The target is a tetratricopeptide repeat-containing protein from Actinomycetes, or possibly one domain of it.

Target sequence: MGRVHEAIALYEQVLVNAERVLGPDHPDALIFRSSLAGAYEAIGRVHEAIALYEQVLVNAERVLGPDHPNTVAARNNLAVAYHGVGRFGEAIALYERAIRDRERIFGAEHPSVLNSRSNLAGA

Starting minibinder sequence: SLTREEWEAKEREEFEALPEEDQAELRRLYRLMRKAAELVKAENPDVPVAKLKYGGSVDVIPAPDFDR

The two are predicted to dock like this:
């Protein structure tokens, strides 16, 4: 537990500096914010994680476009977070979108598509 | 639409166009990010921010590593 809190402190420090150097909308700054969101989920601060994931997805769609692999990953990650807090309708909508996008981008048999379908089945 | 390799190449070109002091700072920040991820993984070996308790699987969004 203490190592995850140490990681959160590092992520928060890094995010501030990365946003200063790159700008808050830079794809790498979005990666750092997504990593912080994952650390919050790991310690059960899921509502804070969702807020960060929502910000990442909005920015990724705008900056990278809806088809960029990191945008598709961000959408899936938000869906998993919604599922974790029982927001099943919202999670299902995002899973279905992720499946469609990954099939279009990678083909129906790609591992990421199969992963998204497994997540949907669990919902 | 760009392939994954094309996106990675674009990111590397943008990184290399930054002033040297910004490049050095970003390399330091990426190393700290990887250290932070290792700390999370050490306490959550199956879920280094990528796996949730209810059995869902998340996509890891990889941090760039220009030092490899």
């Amino acid at each position: 537990m203490g190592r995850v809190h140490e990681a959160i402190a590092l992520y928060e420090q890094v995010l501030v500096n990365a946003e200063r150097v790159l700008g808050p909308d830079h794809p790498d700054a979005l990666i750092f914010r997504s990593s912080l969101a994952g650390a919050y989920e790991a310690i059960g601060r899921v509502h804070e994680a969702i807020a960060l994931y929502e910000q990442v997805l909005v920015n990724a769609e705008r900056v990278l476009g809806p088809d960029h692999p990191n945008t598709v990953a961000a959408r899936n990650n938000l869906a998993v977070a919604y599922h974790g807090v029982g927001r099943f309708g919202e999670a299902i909508a995002l899973y279905e979108r992720a499946i469609r996008d990954r099939e279009r981008i990678f083909g129906a048999e790609h591992p990421s598509v199969l992963n998204s379908r497994s997540n949907l089945a669990g919902a | 639409s760009l392939t994954r390799e094309e996106w990675e190449a674009k990111e590397r070109e943008e990184f290399e166009a930054l002033p040297e002091e910004d490049q050095a700072e970003l390399r330091r920040l990426y190393r700290l990010m990887r250290k932070a991820a290792e700390l999370v993984k050490a306490e959550n070996p199956d879920v280094p921010v990528a796996k949730l308790k209810y059995g869902g699987s998340v996509d890891v969004i990889p941090a760039p590593d220009f030092d490899r």

All structures and effects on binding here are computed, not measured, and each outcome reflects how a model judges the predicted interface.

The first mutant is L29V+P62V. On the binder's second helix, L29 lies against target V14, N17 and A18, while loop residue P62 only grazes target I31. The mutant ranks better and becomes the working design. The pose shifts, with V29 keeping only target A18 and V62 settling against target D28, I31 and F32. The new hydrophobic contact in the loop may explain the gain, though neither mutation is isolated.

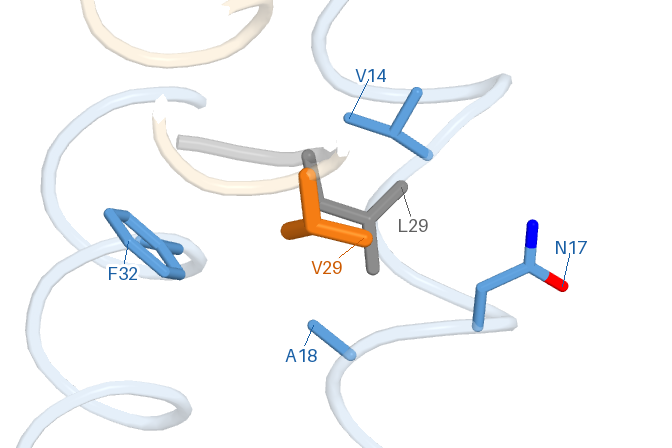
L29V near target V14, N17, A18 and F32, with the old side chain gray, the new one orange and target residues blue. Only one of the repeated predictions is pictured each time, with dashes for its possible hydrogen bonds; some don't hold up in repeat predictions, and the text doesn't count them.

M33R+K51R changes a second-helix methionine resting on target Y11, V14, L15 and F32, and a third-helix lysine with no consistent partner. It ranks far worse, and the model cannot place the binder reliably. Either arginine could be responsible, and there is no dependable structure to say which.

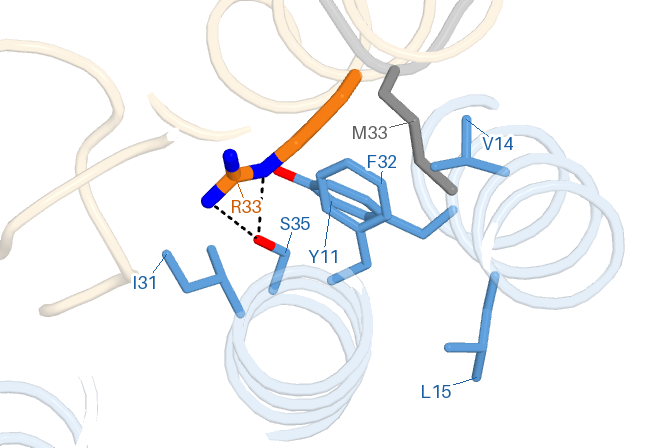
M33R with target Y11, V14, L15, I31, F32 and S35.

In L26K+V29Y, both sites are on the second helix, where L26 touches target V21 and L22, and V29 touches target A18. This pair ranks far worse, leaving the binding position uncertain. A charge on a nonpolar patch and a bulky ring between helices are both plausible causes.

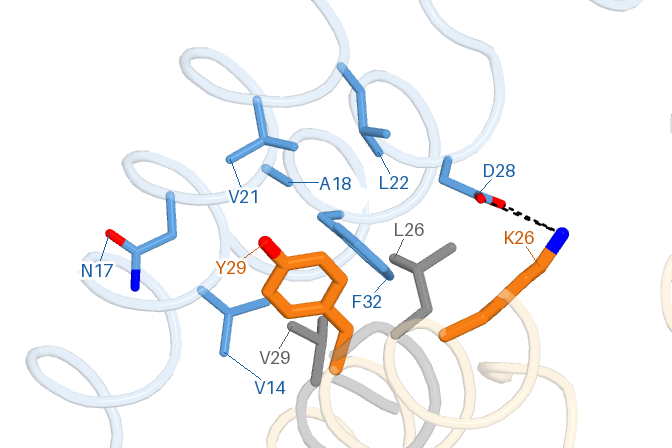
V29Y and L26K with target V14, N17, A18, V21, L22, D28 and F32.

Next comes E11M+M33R+K53L. First-helix E11 sits near the like charge of target D28, M33 covers target Y11, V14, L15 and F32, and third-helix K53 has no regular contact. The combination ranks far better and is carried forward. In a shifted pose, M11 meets target H26 and P27, R33 lies along target V14, F32 and S35, and the L53 backbone hydrogen-bonds to target S35. Binder K51 also reaches target G38 and E41. Relief of charge repulsion may contribute, but the credit cannot be divided. Arginine is evidently acceptable at 33 here, which casts some suspicion on K51R in the earlier pair.

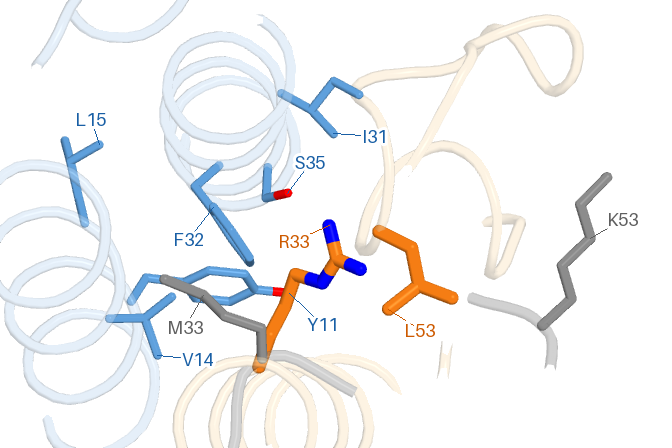
M33R and K53L with target Y11, V14, L15, I31, F32 and S35.

L26D+K51E replaces the leucine on target V21 and L22, and the lysine that touches target G38 and forms a salt bridge with target E41. The result ranks far worse, with no trustworthy docking. Aspartate probably suits the hydrophobic patch poorly, and glutamate could turn attraction to target E41 into repulsion.

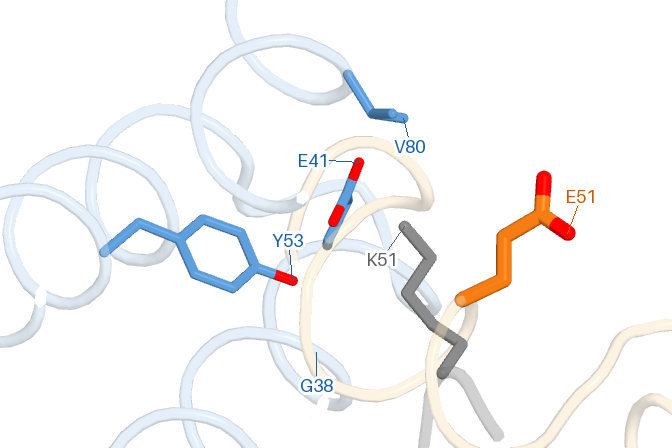
K51E laid onto the earlier design's pose, with target G38, E41, Y53 and V80.

A36L alters a second-helix alanine nestled against target L10 and Y11. On its own, it ranks far worse. The leucine touches target A7, I8, Y11 and A39, while distant binder W7 leaves target H68 and P69. The likely reason is that the helices approach too closely here for a larger side chain, so the rest of the binder must adjust.

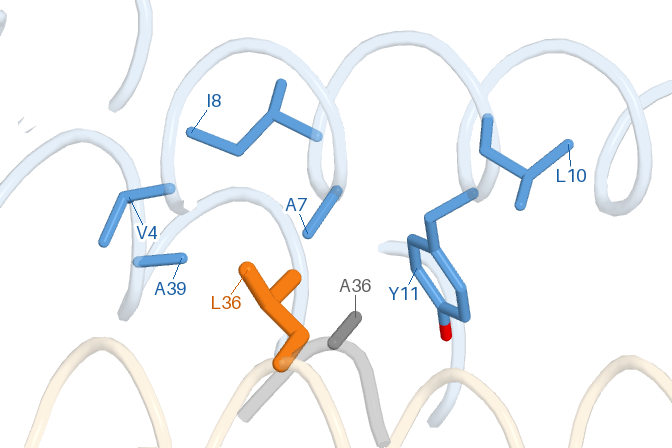
A36L among target V4, A7, I8, L10, Y11 and A39.

E14Q, on the first helix, replaces a glutamate that hydrogen-bonds to target H26. The ranking is about the same, and the working design keeps E14. Glutamine only brushes the histidine, suggesting that the hydrogen bond adds little to predicted binding.

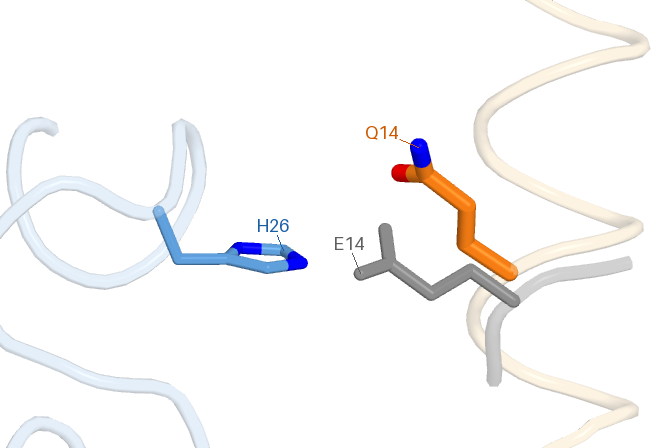
E14Q beside target H26.

The next mutant is A37K+N44Y+K51E. Second-helix A37 makes a backbone hydrogen bond to target Y11, loop residue N44 skims target V4, A42 and I43, and K51 pairs with target E41. It ranks far worse. K37 keeps the backbone bond and Y44 rests on target V4 and I43, but the pose moves and E51 ends up loosely near target S34, A73 and N77. Binder L52 and L53 lose their backbone bonds to the target. Charge reversal at 51 is a reasonable suspect, although it again has company.

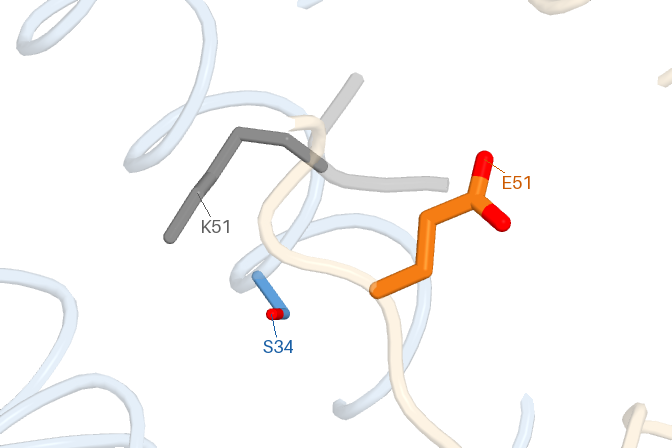
K51E near target S34, with the old binder laid onto the new pose.

In T3S+V29L+I61E, T3 has no lasting target contact, V29 now touches target V14, N17 and F32, and loop residue I61 meets target P69 and bonds through its backbone to target N70. The mutant ranks about level and is not kept. S3 stays free, L29 covers target V14, N17 and A18, and E61 hardly engages. Binder D59 gains a salt bridge to target R102, so gains and losses may cancel.

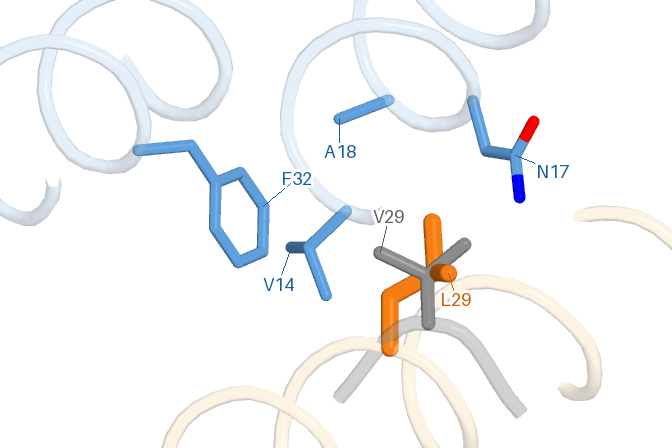
V29L with target V14, N17, A18 and F32.

M11R+E25Q+R33L changes M11, on target H26 and P27, and R33, on target V14, F32 and S35. It also replaces second-helix E25, which touches target V21, hydrogen-bonds to target N17 and pairs with target R20. Together they rank worse. R11 forms a salt bridge with target D28 and L33 contacts target Y11, V14 and F32, but Q25 retains only target V21. The lost polar contacts at 25 may outweigh the new ion pair, though any of the mutations could contribute.

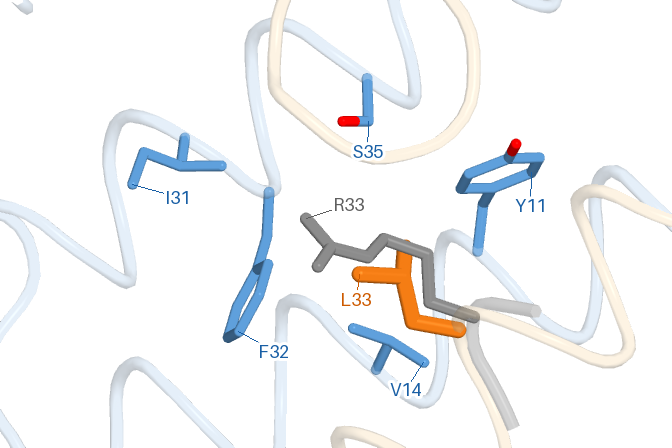
R33L with target Y11, V14, I31, F32 and S35.

W7Y swaps the first-helix tryptophan lying on target H68 and P69. The ranking is essentially unchanged, and W7 stays. Tyrosine reaches the same residues, so either aromatic ring seems sufficient.

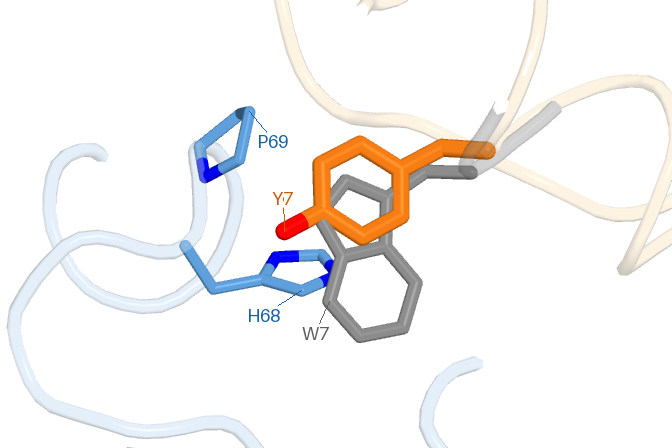
W7Y against target H68 and P69.

G56S+I61T affects the final loop, where G56 grazes target N77 and I61 contacts target P69 and N70. This mutant ranks much the same and is set aside. S56 remains marginal, T61 turns to target I31, and binder Y54 and S57 lose backbone bonds to target N77. The loop appears able to trade contacts at little predicted cost.

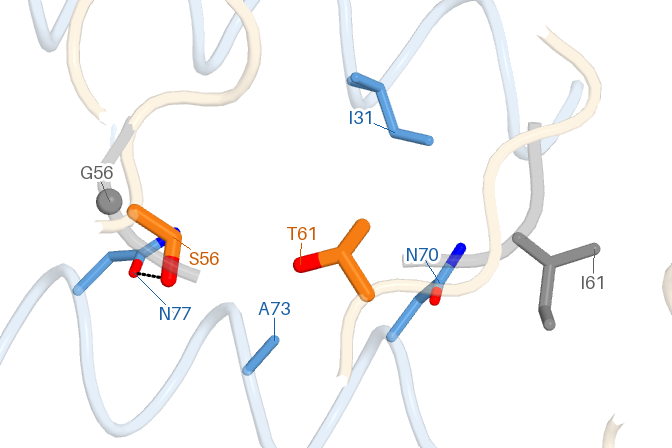
I61T and G56S with target I31, N70, A73 and N77, the old binder laid onto the new pose.

On the third helix, K51Y+L53A replaces the lysine at target G38 and E41 and the leucine whose backbone bonds to target S35. The pair ranks far worse. Y51 hydrogen-bonds to target E41 and Y53, and A53 preserves the backbone bond. A neutral hydrogen bond may be a poor substitute for the salt bridge, or the leucine may help support the binder's own helix.

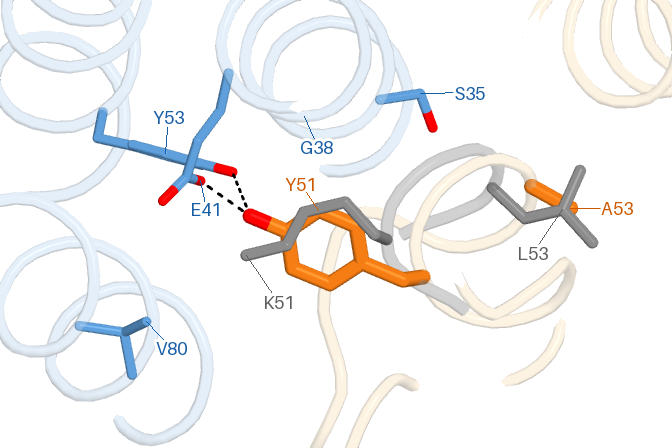
K51Y and L53A with target S35, G38, E41, Y53 and V80.

V29L now appears alone, replacing the valine on target V14, N17 and F32. It ranks better, and the working design regains its original leucine. L29 touches target V14, N17 and A18, probably filling the space between helices more fully. This suggests that T3S or I61E masked the benefit earlier, and that P62V drove the first mutant's gain, although the pose has since changed.

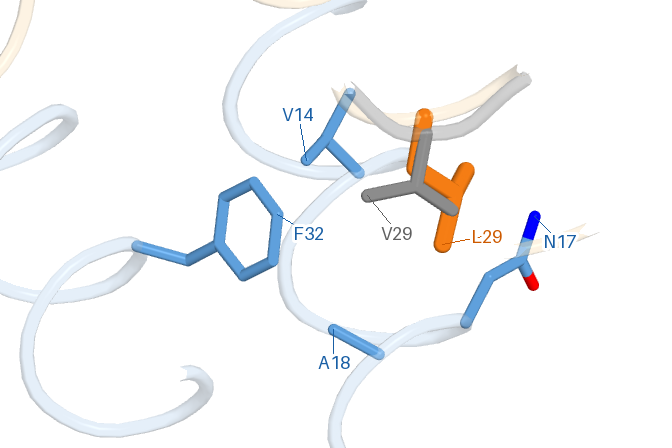
V29L beside target V14, N17, A18 and F32.

G55H adds a side chain to a loop glycine whose backbone hydrogen-bonds to target Y53. The change ranks worse. Histidine contacts target S34 and A73 and makes hydrogen bonds with target N70 and N77, but binder Y54 loses target N77 and binder S57 loses target A73. The ring probably wins its contacts by displacing its neighbours.

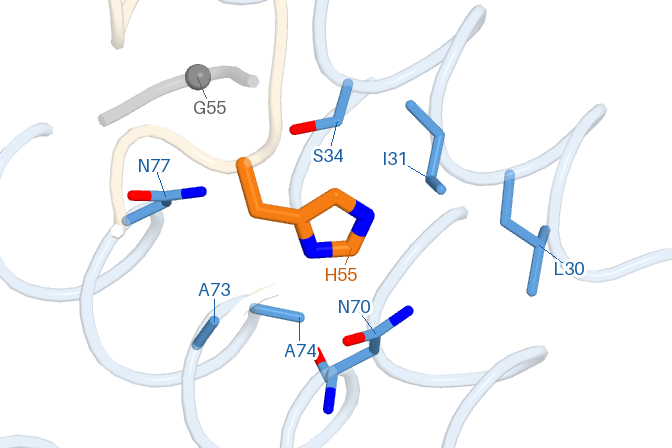
G55H near target I31, S34, N70, A73 and N77, with the old binder laid onto the new pose.

In M11K+E25W+A37Y, M11 rests on target P27, E25 forms a salt bridge with target R20, and the A37 backbone bonds to target Y11. The mutant ranks far worse. K11 pairs with target D28 and W25 spreads across target N17, A18, V21 and L22, while Y37 scarcely reaches target Y11. Binder D22 and L26 lose their hold on that V21 region, so the tryptophan may be crowding them out. Losing the salt bridge at 25 and the backbone bond at 37 could also matter.

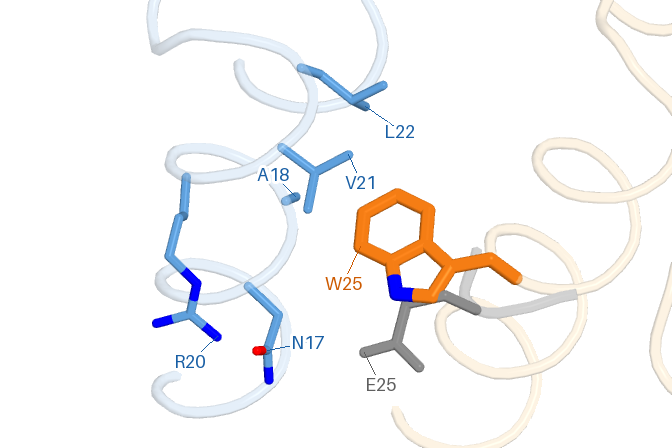
E25W with target N17, A18, R20, V21 and L22.

A36L+V60G changes the alanine against target A7, L10 and Y11, and a loop valine on target I31 and N70. It ranks far worse. L36 meets target A7, I8 and Y11, G60 has no stable partner, and binder A37 loses its bond to target Y11. Since A36L had a similar outcome alone, the cost of V60G cannot be read from this pair.

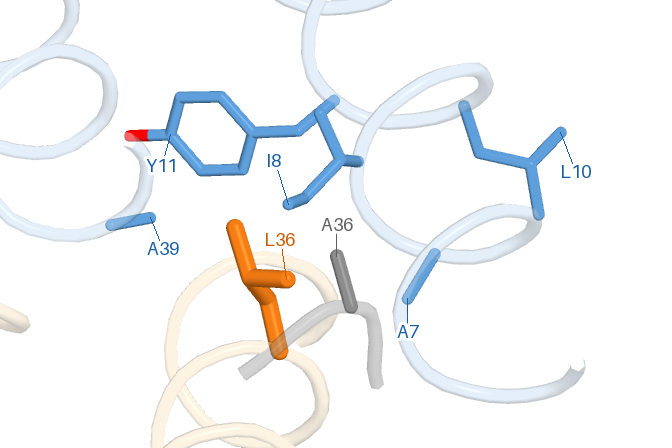
A36L among target A7, I8, L10, Y11 and A39.

E14M+K35F replaces a glutamate now only brushing target H26 and a second-helix lysine lying on target L10. This pair ranks better and is adopted. M14 rests on target H26 and P27, F35 covers target L10, and binder L26 exchanges target V21 for D28 and F32. Both mutations put nonpolar side chains against rings or hydrocarbon surface, a plausible benefit that cannot be assigned to either alone.

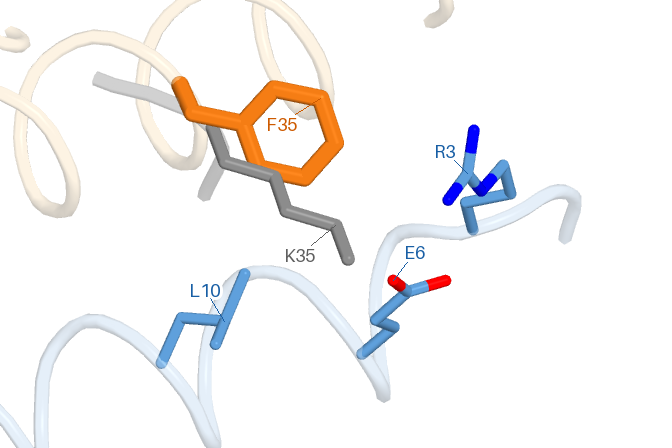
K35F with target R3, E6 and L10.

In L53P+G56A, the L53 backbone hydrogen-bonds to target S35 and G56 lightly touches target N77. The mutant ranks far worse. The pose shifts, A56 meets target V80, P53 has no persistent contact, and binder K51 leaves target G38. Proline lacks a backbone NH and tends to distort helices, making it the likelier cause, though it is not isolated.

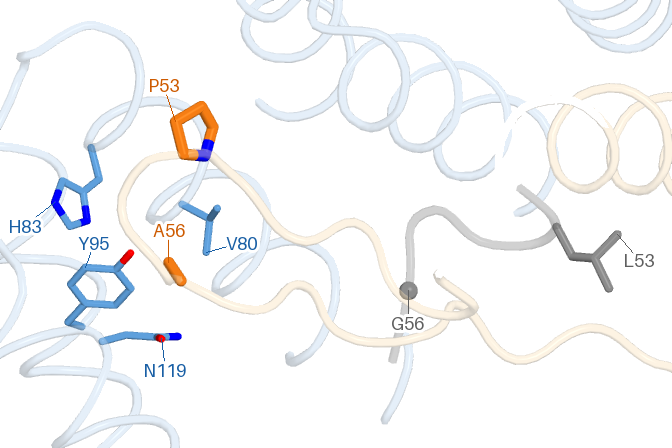
G56A and L53P with target V80, H83, Y95 and N119, the old binder laid onto the new pose.

The best design overall carries E11M+E14M+M33R+K35F+K53L+P62V. It ranks far better than the start, and its interface is predicted with confidence.

Final sequence: SLTREEWEAKMREMFEALPEEDQAELRRLYRLRRFAAELVKAENPDVPVAKLLYGGSVDVIVAPDFDR

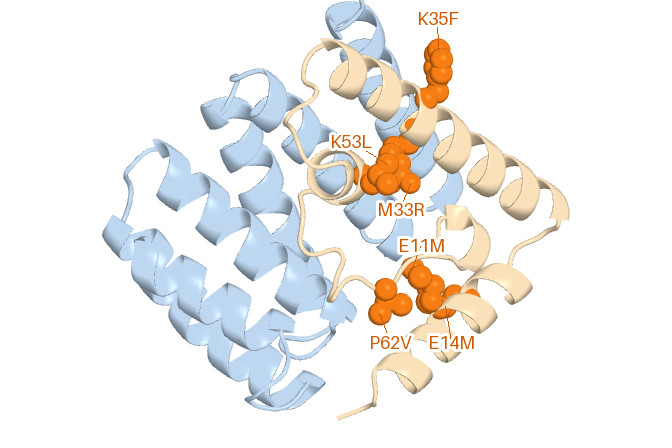
The final complex, with the target pale blue, the binder pale orange and side chains that differ from the start as orange spheres.

The predictions favor a largely hydrophobic second helix on the binder, laid along target A7, L10, Y11, V14, A18, L22 and F32. Binder L26, L29, L32, F35 and L39 supply nonpolar surface, with leucine preferred over valine at 29 in the later pose. Position 36 needs to stay small, and A37 keeps a backbone bond to target Y11. Binder Y30 and R33 combine packing with hydrogen bonds to target D28 and S35, respectively.

On the binder's first helix, the predictions favor an aromatic ring at 7 for target H68 and P69, and methionines at 11 and 14, the latter covering target H26 and P27. The third helix does best with K51 facing target E41 and the L52 and L53 backbones bonding to target Y11 and S35. In the final loop, binder G55 suits a tight spot, D59 pairs with target R102, and V60 and V62 rest on target P69, while 61 appears more tolerant.

The clearest things to avoid are leucine at 36 and histidine at 55, each unfavorable alone. Charge at 26, tyrosine at 29, proline at 53 and replacements for E25, A37 or K51 are also suspect, though seen only in combinations. A basic residue at 11 can reach target D28, but neither mutant with that salt bridge ranks better, so new contacts should be weighed against those they displace.